# Tuning an antibody Fv against a Lachnospiraceae dihydrofolate reductase

A loop arginine stood out at this site on Lachnospiraceae dihydrofolate reductase: the starting antibody Fv engaged it through both CDR-H1 and CDR-H2. The site also offered charged helices and a proline-tyrosine patch.

Target: MNLIALVDKKWGIANKGRELVDIPEDKKLFREETYGKVVIMGRKTLEALPNQSALVGRKNIVLTRNKDYEAKDVCLCHSVEDVLEKVKNVDSKDVYVIGGGQIYKEFLPYCDTAHITKVDYSYEADTYISDFDKLKDWRITGQSDEHTYFDICYEFVRYERKGKADEMPE

Starting Fv: VH: EVKLEESGGGLVQPGGSMKLSCVASGFDFDDYNINWVRQSPEKGLEWVAEISSDDDEEVTYYAESVKGRFTISSDKSKRSVYLQMNNLRAEDTGIYFCSLKEAVYIYWGQGTLVTVSS VL: QAVVTQESALTTSPGETVTLTCRSSTGAVTDAKSANWVQEKPDHLFTGLIGGTRIRFPGVPARFSGSLIGDKAALTITGAQTDDEAIYFCALRYSDIWVFGGGTKLTVL

The predicted pose of the binder on its target:
């Protein structure tokens, strides 16, 4: 599976249920990477989307504890195991984990690729993901030049799990 | 480092009550999945109860053998999960473990012994 | 109610490969049942080995691997060691509950 996220210098992803920053080129990359694919998100992430609506042109899987939850144009799941059943016949390269923080944590063990937009700033954040630069079983396999949006510097970085390419010693 | 420490076990008479505590550290106690599991020589390992919680919702599940008698709860400010056990029976005797499910991983505490005997 | 069945005992020798199995009474074990393997050593010391059917717990030696074999979950120990002598439990997820197997006592002679 793929993981896709925008992070600040401290690997923060959100504050009070809102994204840290809105960068148009990041939104464009997100759409290009996920369009026509399967996306996995938590209920809170769905509710934070524009009009609280499913992402157009993607198969939306939404994970919630609430078995009475209703949402239009999504596949509702109530456990990680339900999600794994729904994607069992989908190629792993076509599945993207898009948040929030708990969903990233739950699905990270199943991911082999991470698409990270790294913003060169530290925002106030209450939600974080793992620092991929410190994960011993992950390596950088792609890195963009520096980009700017007004006074915001950022780059796109791809990480891949070493167990995908090589076996890691214990 | 995830650490789980159970306490509150001991000797109790049939029909009595007891409250077990689990103090947790080494992870974010804002969003968690914590279970009670018990071990007895007669039944081996038996899952007892689960609490799954975030800042919005809390869901609890119970094994059929303990429904209506046991209550799992938490206190986030104390980083603690509790198991209130009422109407205890001899078959409730065992070592009670607190366990944390974090993604696919399950971490175990050291256990606390509960003996239900007259 | 769902029943999880394991071999009661297995014997192996140092350096050998041994496979423990975990069967569900409700049908084939799939990734949706999220097989978990736990090692018990003396004085009730429980250590997680494998979660999510095949994912090794951090710090667990590479000789331990999880898989699906036919309709069962499996724990394979490649190159068994004397310290691997223990009781091994499998747990399967059924919607809202966990069900444990009876455990397999592995003897390494």
């Amino acid at each position: 599976m793929n993981l896709i996220a925008l992070v600040d210098k401290k690997w923060g992803i959100a504050n009070k249920g809102r994204e840290l920053v809105d960068i148009p080129e990041d939104k464009k990359l997100f759409r290009e990477e996920t369009y026509g694919k399967v996306v996995i998100m938590g209920r809170k992430t769905l509710e934070a989307l524009p009009n609280q609506s499913a992402l157009v042109g993607r198969k939306n899987i939404v994970l919630t504890r609430n078995k009475d939850y209703e949402a239009k144009d999504v596949c509702l799941c109530h456990s990680v195991e339900d999600v794994l059943e729904k994607v069992k016949n989908v190629d792993s390269k076509d599945v993207y984990v898009i948040g929030g923080g708990q969903i990233y944590k739950e699905f990270l063990p199943y991911c082999d690729t991470a698409h990270i937009t790294k913003v060169d700033y530290s925002y106030e954040a209450d939600t974080y993901i793992s620092d991929f630069d410190k994960l011993k079983d992950w390596r950088i396999t792609g890195q963009s030049d520096e980009h700017t949006y007004f006074d915001i510097c950022y780059e796109f970085v791809r990480y891949e799990r070493k167990g995908k390419a090589d076996e890691m010693p214990e | 480092e995830v650490k789980l420490e159970e306490s509150g076990g001991g000797l109790v008479q049939p029909g009595g009550s007891m409250k077990l505590s689990c103090v947790a550290s080494g992870f974010d106690f804002d969003d968690y999945n914590i279970n009670w599991v018990r071990q007895s020589p007669e039944k081996g390992l038996e899952w007892v109860a689960e609490i799954s919680s975030d800042d919005d919702e809390e869901v609890t599940y119970y094994a059929e053998s303990v429904k209506g008698r046991f209550t799992i709860s938490s206190d986030k400010s104390k980083r603690s999960v509790y198991l209130q056990m009422n109407n205890l029976r001899a078959e409730d005797t065992g070592i009670y473990f607190c366990s944390l499910k974090e993604a696919v991983y399950i971490y175990w505490g050291q256990g606390t012994l509960v003996t239900v005997s007259s | 109610q769902a029943v999880v069945t394991q071999e009661s005992a297995l014997t192996t020798s140092p350096g050998e490969t041994v496979t423990l199995t975990c069967r569900s009474s409700t049908g084939a074990v799939t990734d949706a049942k999220s097989a978990n393997w736990v090692q018990e050593k003396p004085d009730h010391l429980f250590t997680g080995l494998i979660g999510g059917t095949r994912i090794r717990f951090p710090g667990v030696p590479a000789r331990f691997s999880g898989s699906l074999i036919g309709d069962k979950a499996a724990l394979t120990i490649t190159g068994a060691q004397t310290d691997d002598e223990a009781i091994y439990f499998c747990a399967l997820r059924y919607s809202d509950i966990w069900v444990f197997g009876g455990g397999t006592k592995l003897t390494v002679l």

Binder residues carry H: or L: for the heavy or light chain, target residues have no prefix, and numbering is sequential along each chain. Structures were computed and each substitution's effect was read from a predicted interface rating, so nothing was measured. The parent is the best design so far.

## Step 1: H:E57D + H:V104A

H:E57D + H:V104A was predicted to improve binding and became the parent. H:E57 had only grazed the target, whereas the shorter aspartate formed a salt bridge with R43 and rested against R65 and N66. H:A104 kept the valine's contact with Y110 but lost P109. A better-placed carboxylate may explain the gain, though neither substitution was tested alone.

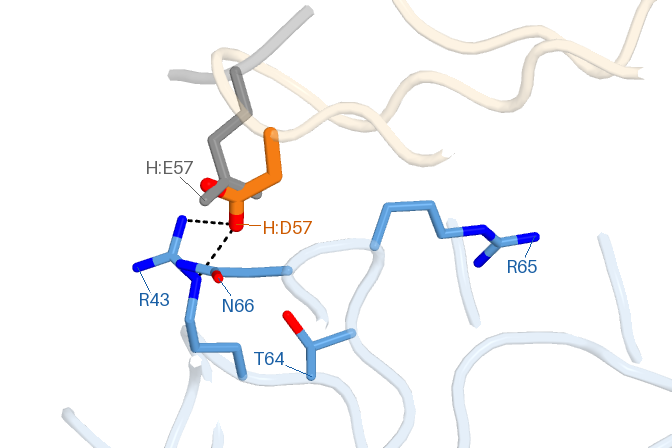
H:E57D, old side chain gray and new orange, with target residues R43, R65 and N66 in blue. These views use one predicted model apiece and draw its polar contacts as dashes; a bond that most other predictions lack is treated as absent in the text.

## Step 2: H:Y105W + L:G52W

H:Y105W + L:G52W badly underperformed the parent in silico. H:Y105 had leaned on P109, and L:G52 had just reached Y110. The variant could not be placed reliably, so crowding by the large indoles is only a guess.

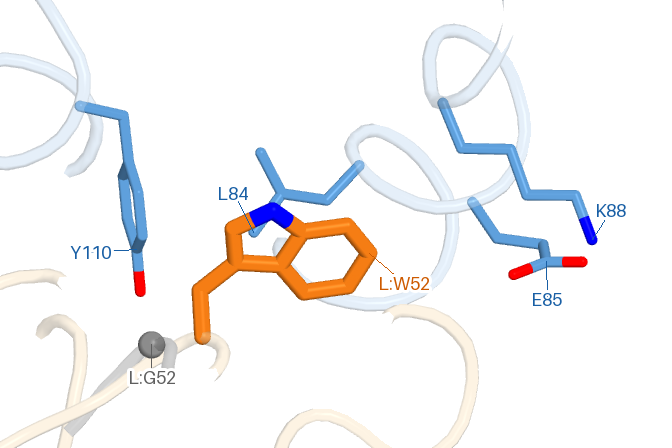
L:G52W with target residues L84, E85 and Y110.

## Step 3: H:S52I + H:Y105V + L:R56I

H:S52I + H:Y105V + L:R56I was far inferior by the score. No dependable complex emerged. Isoleucine lacks the hydroxyl that let H:S52 hydrogen-bond to R65, and valine may have fallen short of P109. L:R56 had made no lasting contact.

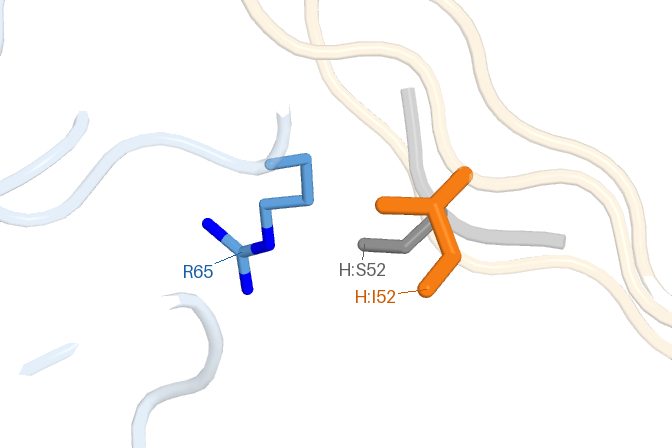
H:S52I with the target's R65.

## Step 4: H:D57W + L:R56I

With H:D57W + L:R56I, the Fv was predicted to bind much worse. Its placement became uncertain. Tryptophan removed the charge that paired with R43 and added bulk beside R65 and N66, a plausible cause, although L:R56I could have contributed.

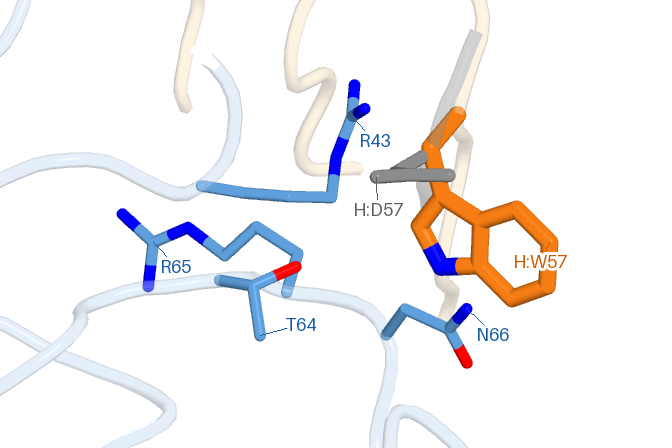
H:D57W with target residues R43, R65 and N66.

## Step 5: H:S53T + H:Y105G + L:R93W

H:S53T + H:Y105G + L:R93W was predicted to impair binding severely. In the parent, H:S53 had brushed R65, H:Y105 had touched P109, and L:R93 had lain against E81. Losing a ring and a positive charge beside that acid may have hurt, but the new structure was too uncertain to tell.

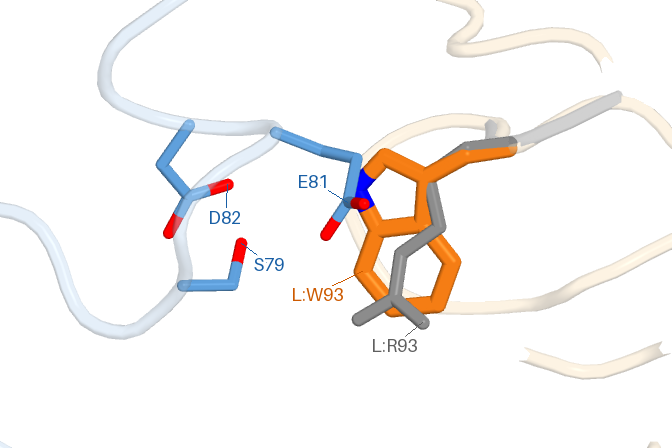
L:R93W laid onto the parent's pose, with target residues S79, E81 and D82.

## Step 6: L:I55N + L:R56I

L:I55N + L:R56I underperformed in silico. L:I55 had covered P109 and Y110, but asparagine kept only P109, suggesting that this patch preferred a nonpolar partner. Position L:56 still made no steady contact. Elsewhere, H:A104 gained P109 and H:S52 lost its hydrogen bond to R65.

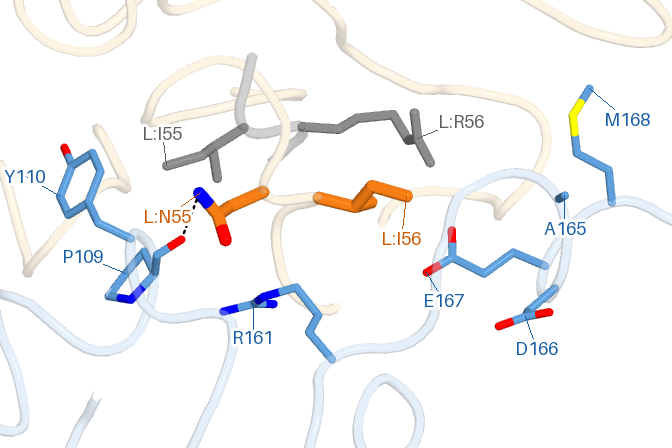
L:I55N + L:R56I with target residues including P109 and Y110.

## Step 7: H:D31Y + H:A104V + L:S34L

H:D31Y + H:A104V + L:S34L proved much inferior by the score. The replaced residues had touched Q102, Y110 and E81, respectively. Leucine may have been a poor neighbor for charged E81, but without a trustworthy structure the cause remained open.

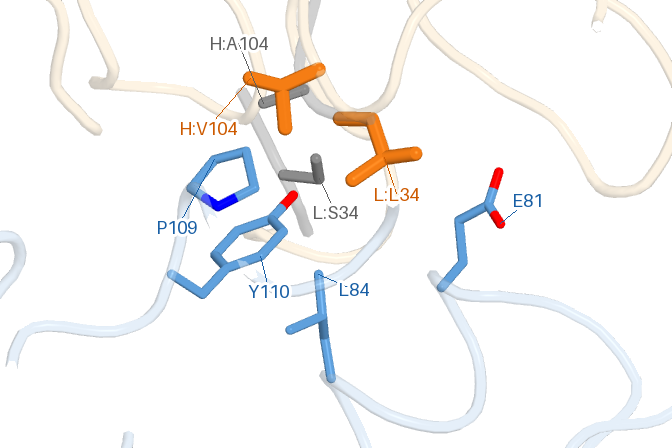
H:A104V + L:S34L with target residues E81, L84, P109 and Y110.

## Step 8: H:A104L + L:A32S + L:S95A

The H:A104L + L:A32S + L:S95A variant was predicted to bind worse. Locally it gained: H:L104 added P109, and L:S32 added L84 and a hydrogen bond to E85. Position L:95 still only skimmed D82. However, H:A103 lost E106 and P109, and L:I55 lost Y110, perhaps because the leucine displaced its neighbors.

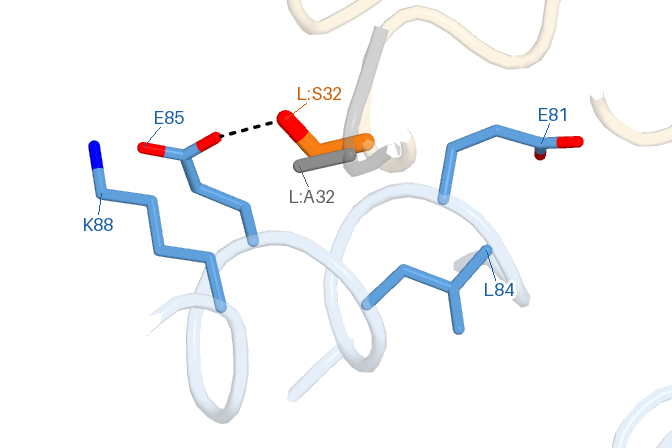
L:A32S with target residues E81, L84 and E85.

## Step 9: H:D31L + L:S34Y + L:R56G

H:D31L + L:S34Y + L:R56G fell far behind the parent in silico. Its binding mode was unresolved. Tyrosine may have been too large for the spot where L:S34 met E81, though the substitution beside Q102 or a glycine-loosened CDR-L2 could also have mattered.

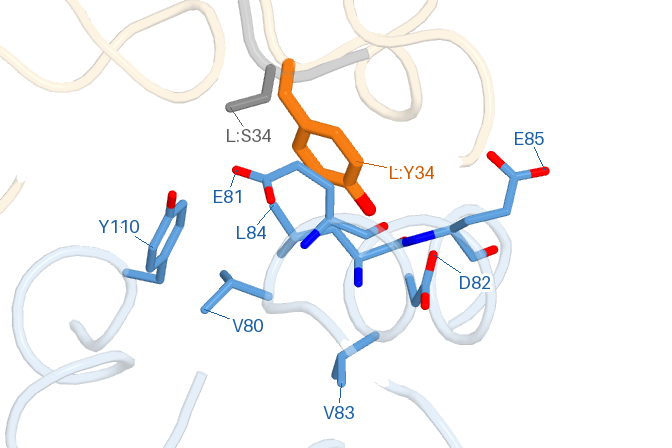
L:S34Y overlaid on the parent's pose, with target residues including E81, L84 and Y110.

## Step 10: H:D31Y + L:I55H

H:D31Y + L:I55H was inferior by the score. Both new residues kept the old contacts and added hydrogen bonds, tyrosine to E106 and histidine to the P109 backbone. Meanwhile, H:E102 lost its packing against K105 and H:A104 left Y110. These CDR-H3 losses may have outweighed the gains.

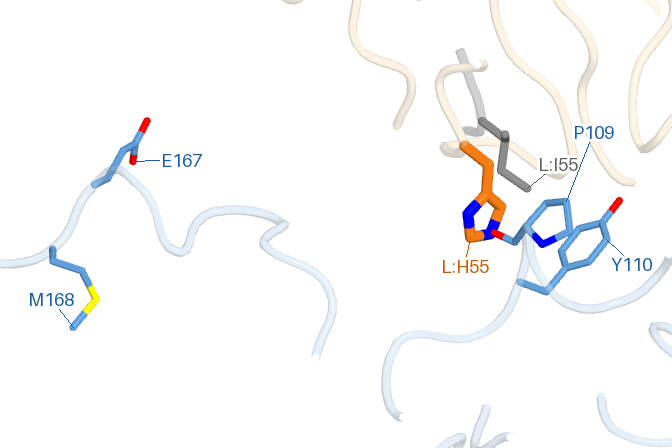
L:I55H with target residues including P109 and Y110.

## Step 11: H:D31W + H:D55S

H:D31W + H:D55S outperformed the step 1 parent in silico and replaced it. Where aspartate had touched only Q102, the indole spread across L63, R65, Q102, I103 and E106, also hydrogen-bonding to E106. H:S55 traded a salt bridge with K44 for a hydrogen bond, and H:D56 took over the charge pairing. H:D28 gained a hydrogen bond to Q102. The tryptophan's broad packing likely helped, but its effect was not isolated.

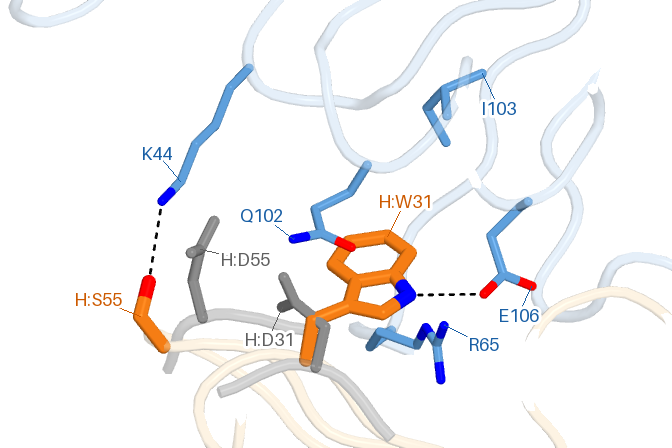
H:D31W + H:D55S with target residues K44, R65, Q102, I103 and E106.

## Step 12: H:N33E + H:S52A + L:D31I

H:N33E + H:S52A + L:D31I was predicted to bind better and was carried forward. H:N33 had lacked a steady partner, whereas glutamate formed a salt bridge with R65, perhaps outweighing its closeness to the similarly charged E81. H:A52 stayed against R65, so a hydroxyl seemed dispensable there, and bulk is the likelier objection to step 3's isoleucine. Position L:31 remained marginal at L84. Elsewhere, L:S34 gained a hydrogen bond to E81, L:A32 reached L84, and H:Y105 left P109.

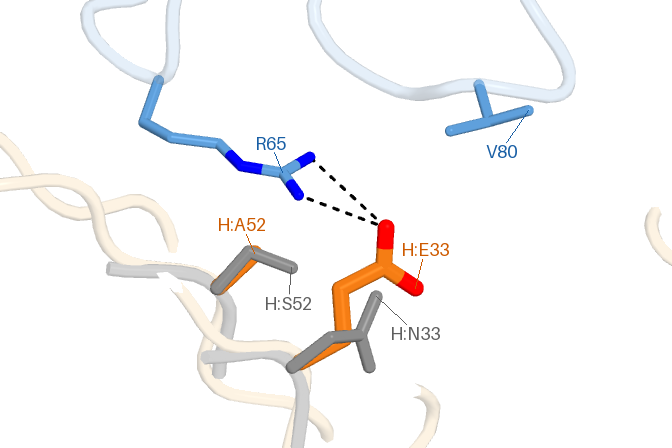
H:N33E + H:S52A with target residues R65 and V80.

## Step 13: H:W31E + L:I55H

H:W31E + L:I55H was predicted to impair binding sharply. Of the tryptophan's partners, glutamate retained only Q102, while histidine held P109 but lost Y110. H:A103 gained K105, but the salt bridge from H:D56 to K44 disappeared. Thinning two packing patches together probably explains the drop.

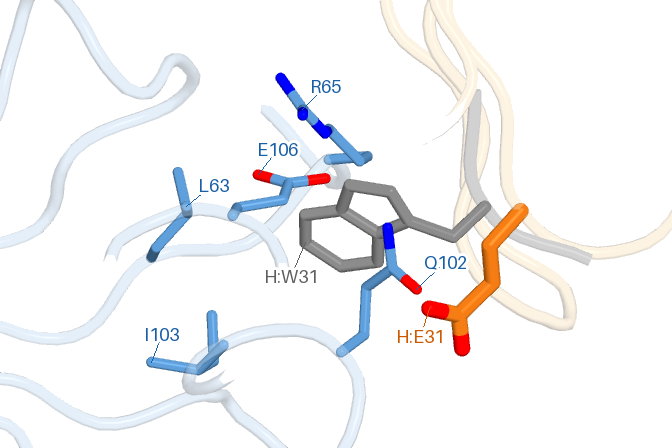
H:W31E with target residues L63, R65, Q102, I103 and E106.

## Step 14: H:W31E + H:Y32F

H:W31E + H:Y32F underperformed the parent in silico. Glutamate again kept only Q102, H:D56 again lost K44, and phenylalanine gave up the tyrosine's faint contact with R65. The shared loss of the indole suggests a common cause for both declines, and L:I55H may have deepened the previous one.

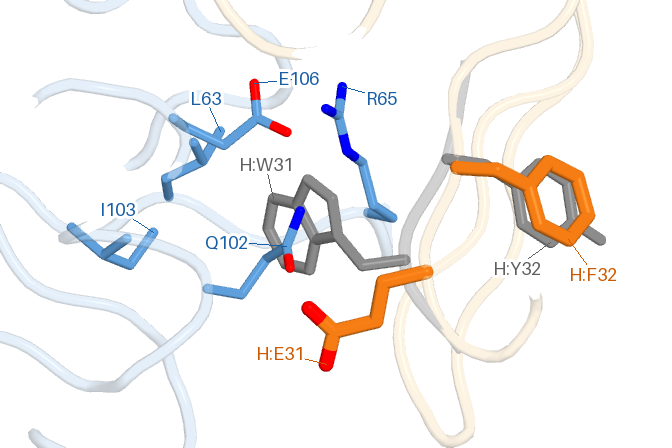
H:W31E + H:Y32F with target residues L63, R65, Q102, I103 and E106.

## What the target wants from a binder

The best design came from step 12 and combined the substitutions of steps 1, 11 and 12. It was far superior to the start by the score, with a moderately confident predicted interface.

Final Fv: VH: EVKLEESGGGLVQPGGSMKLSCVASGFDFDWYEINWVRQSPEKGLEWVAEIASDSDDEVTYYAESVKGRFTISSDKSKRSVYLQMNNLRAEDTGIYFCSLKEAAYIYWGQGTLVTVSS VL: QAVVTQESALTTSPGETVTLTCRSSTGAVTIAKSANWVQEKPDHLFTGLIGGTRIRFPGVPARFSGSLIGDKAALTITGAQTDDEAIYFCALRYSDIWVFGGGTKLTVL

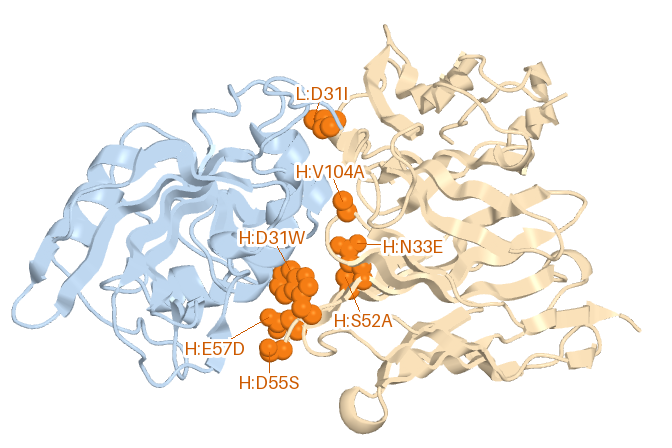
The final complex, target pale blue and binder pale orange, with side chains that differ from the start as orange spheres.

The predictions favored surrounding R65 with a tryptophan at H:31 that also reached I103 and E106, a glutamate at H:33, and a small residue at H:52. Nearby, aspartates at H:56 and H:57 and a serine at H:55 complemented the basic pair R43 and K44.

At P109 and Y110, they favored modest nonpolar side chains: H:A103, H:A104 and L:I55. E81 was held by a salt bridge from H:K101, a hydrogen bond from L:S34, and packing from L:R93 and L:W98, while H:E102 paired with K105.

The predictions argued against an acid at H:31, polar replacements for L:I55, and extra bulk at H:52, H:57, H:104, L:34 or L:52. Every variant altering H:Y105 or L:R56 also fared worse. Because substitutions always came in groups, each positional preference remains an inference.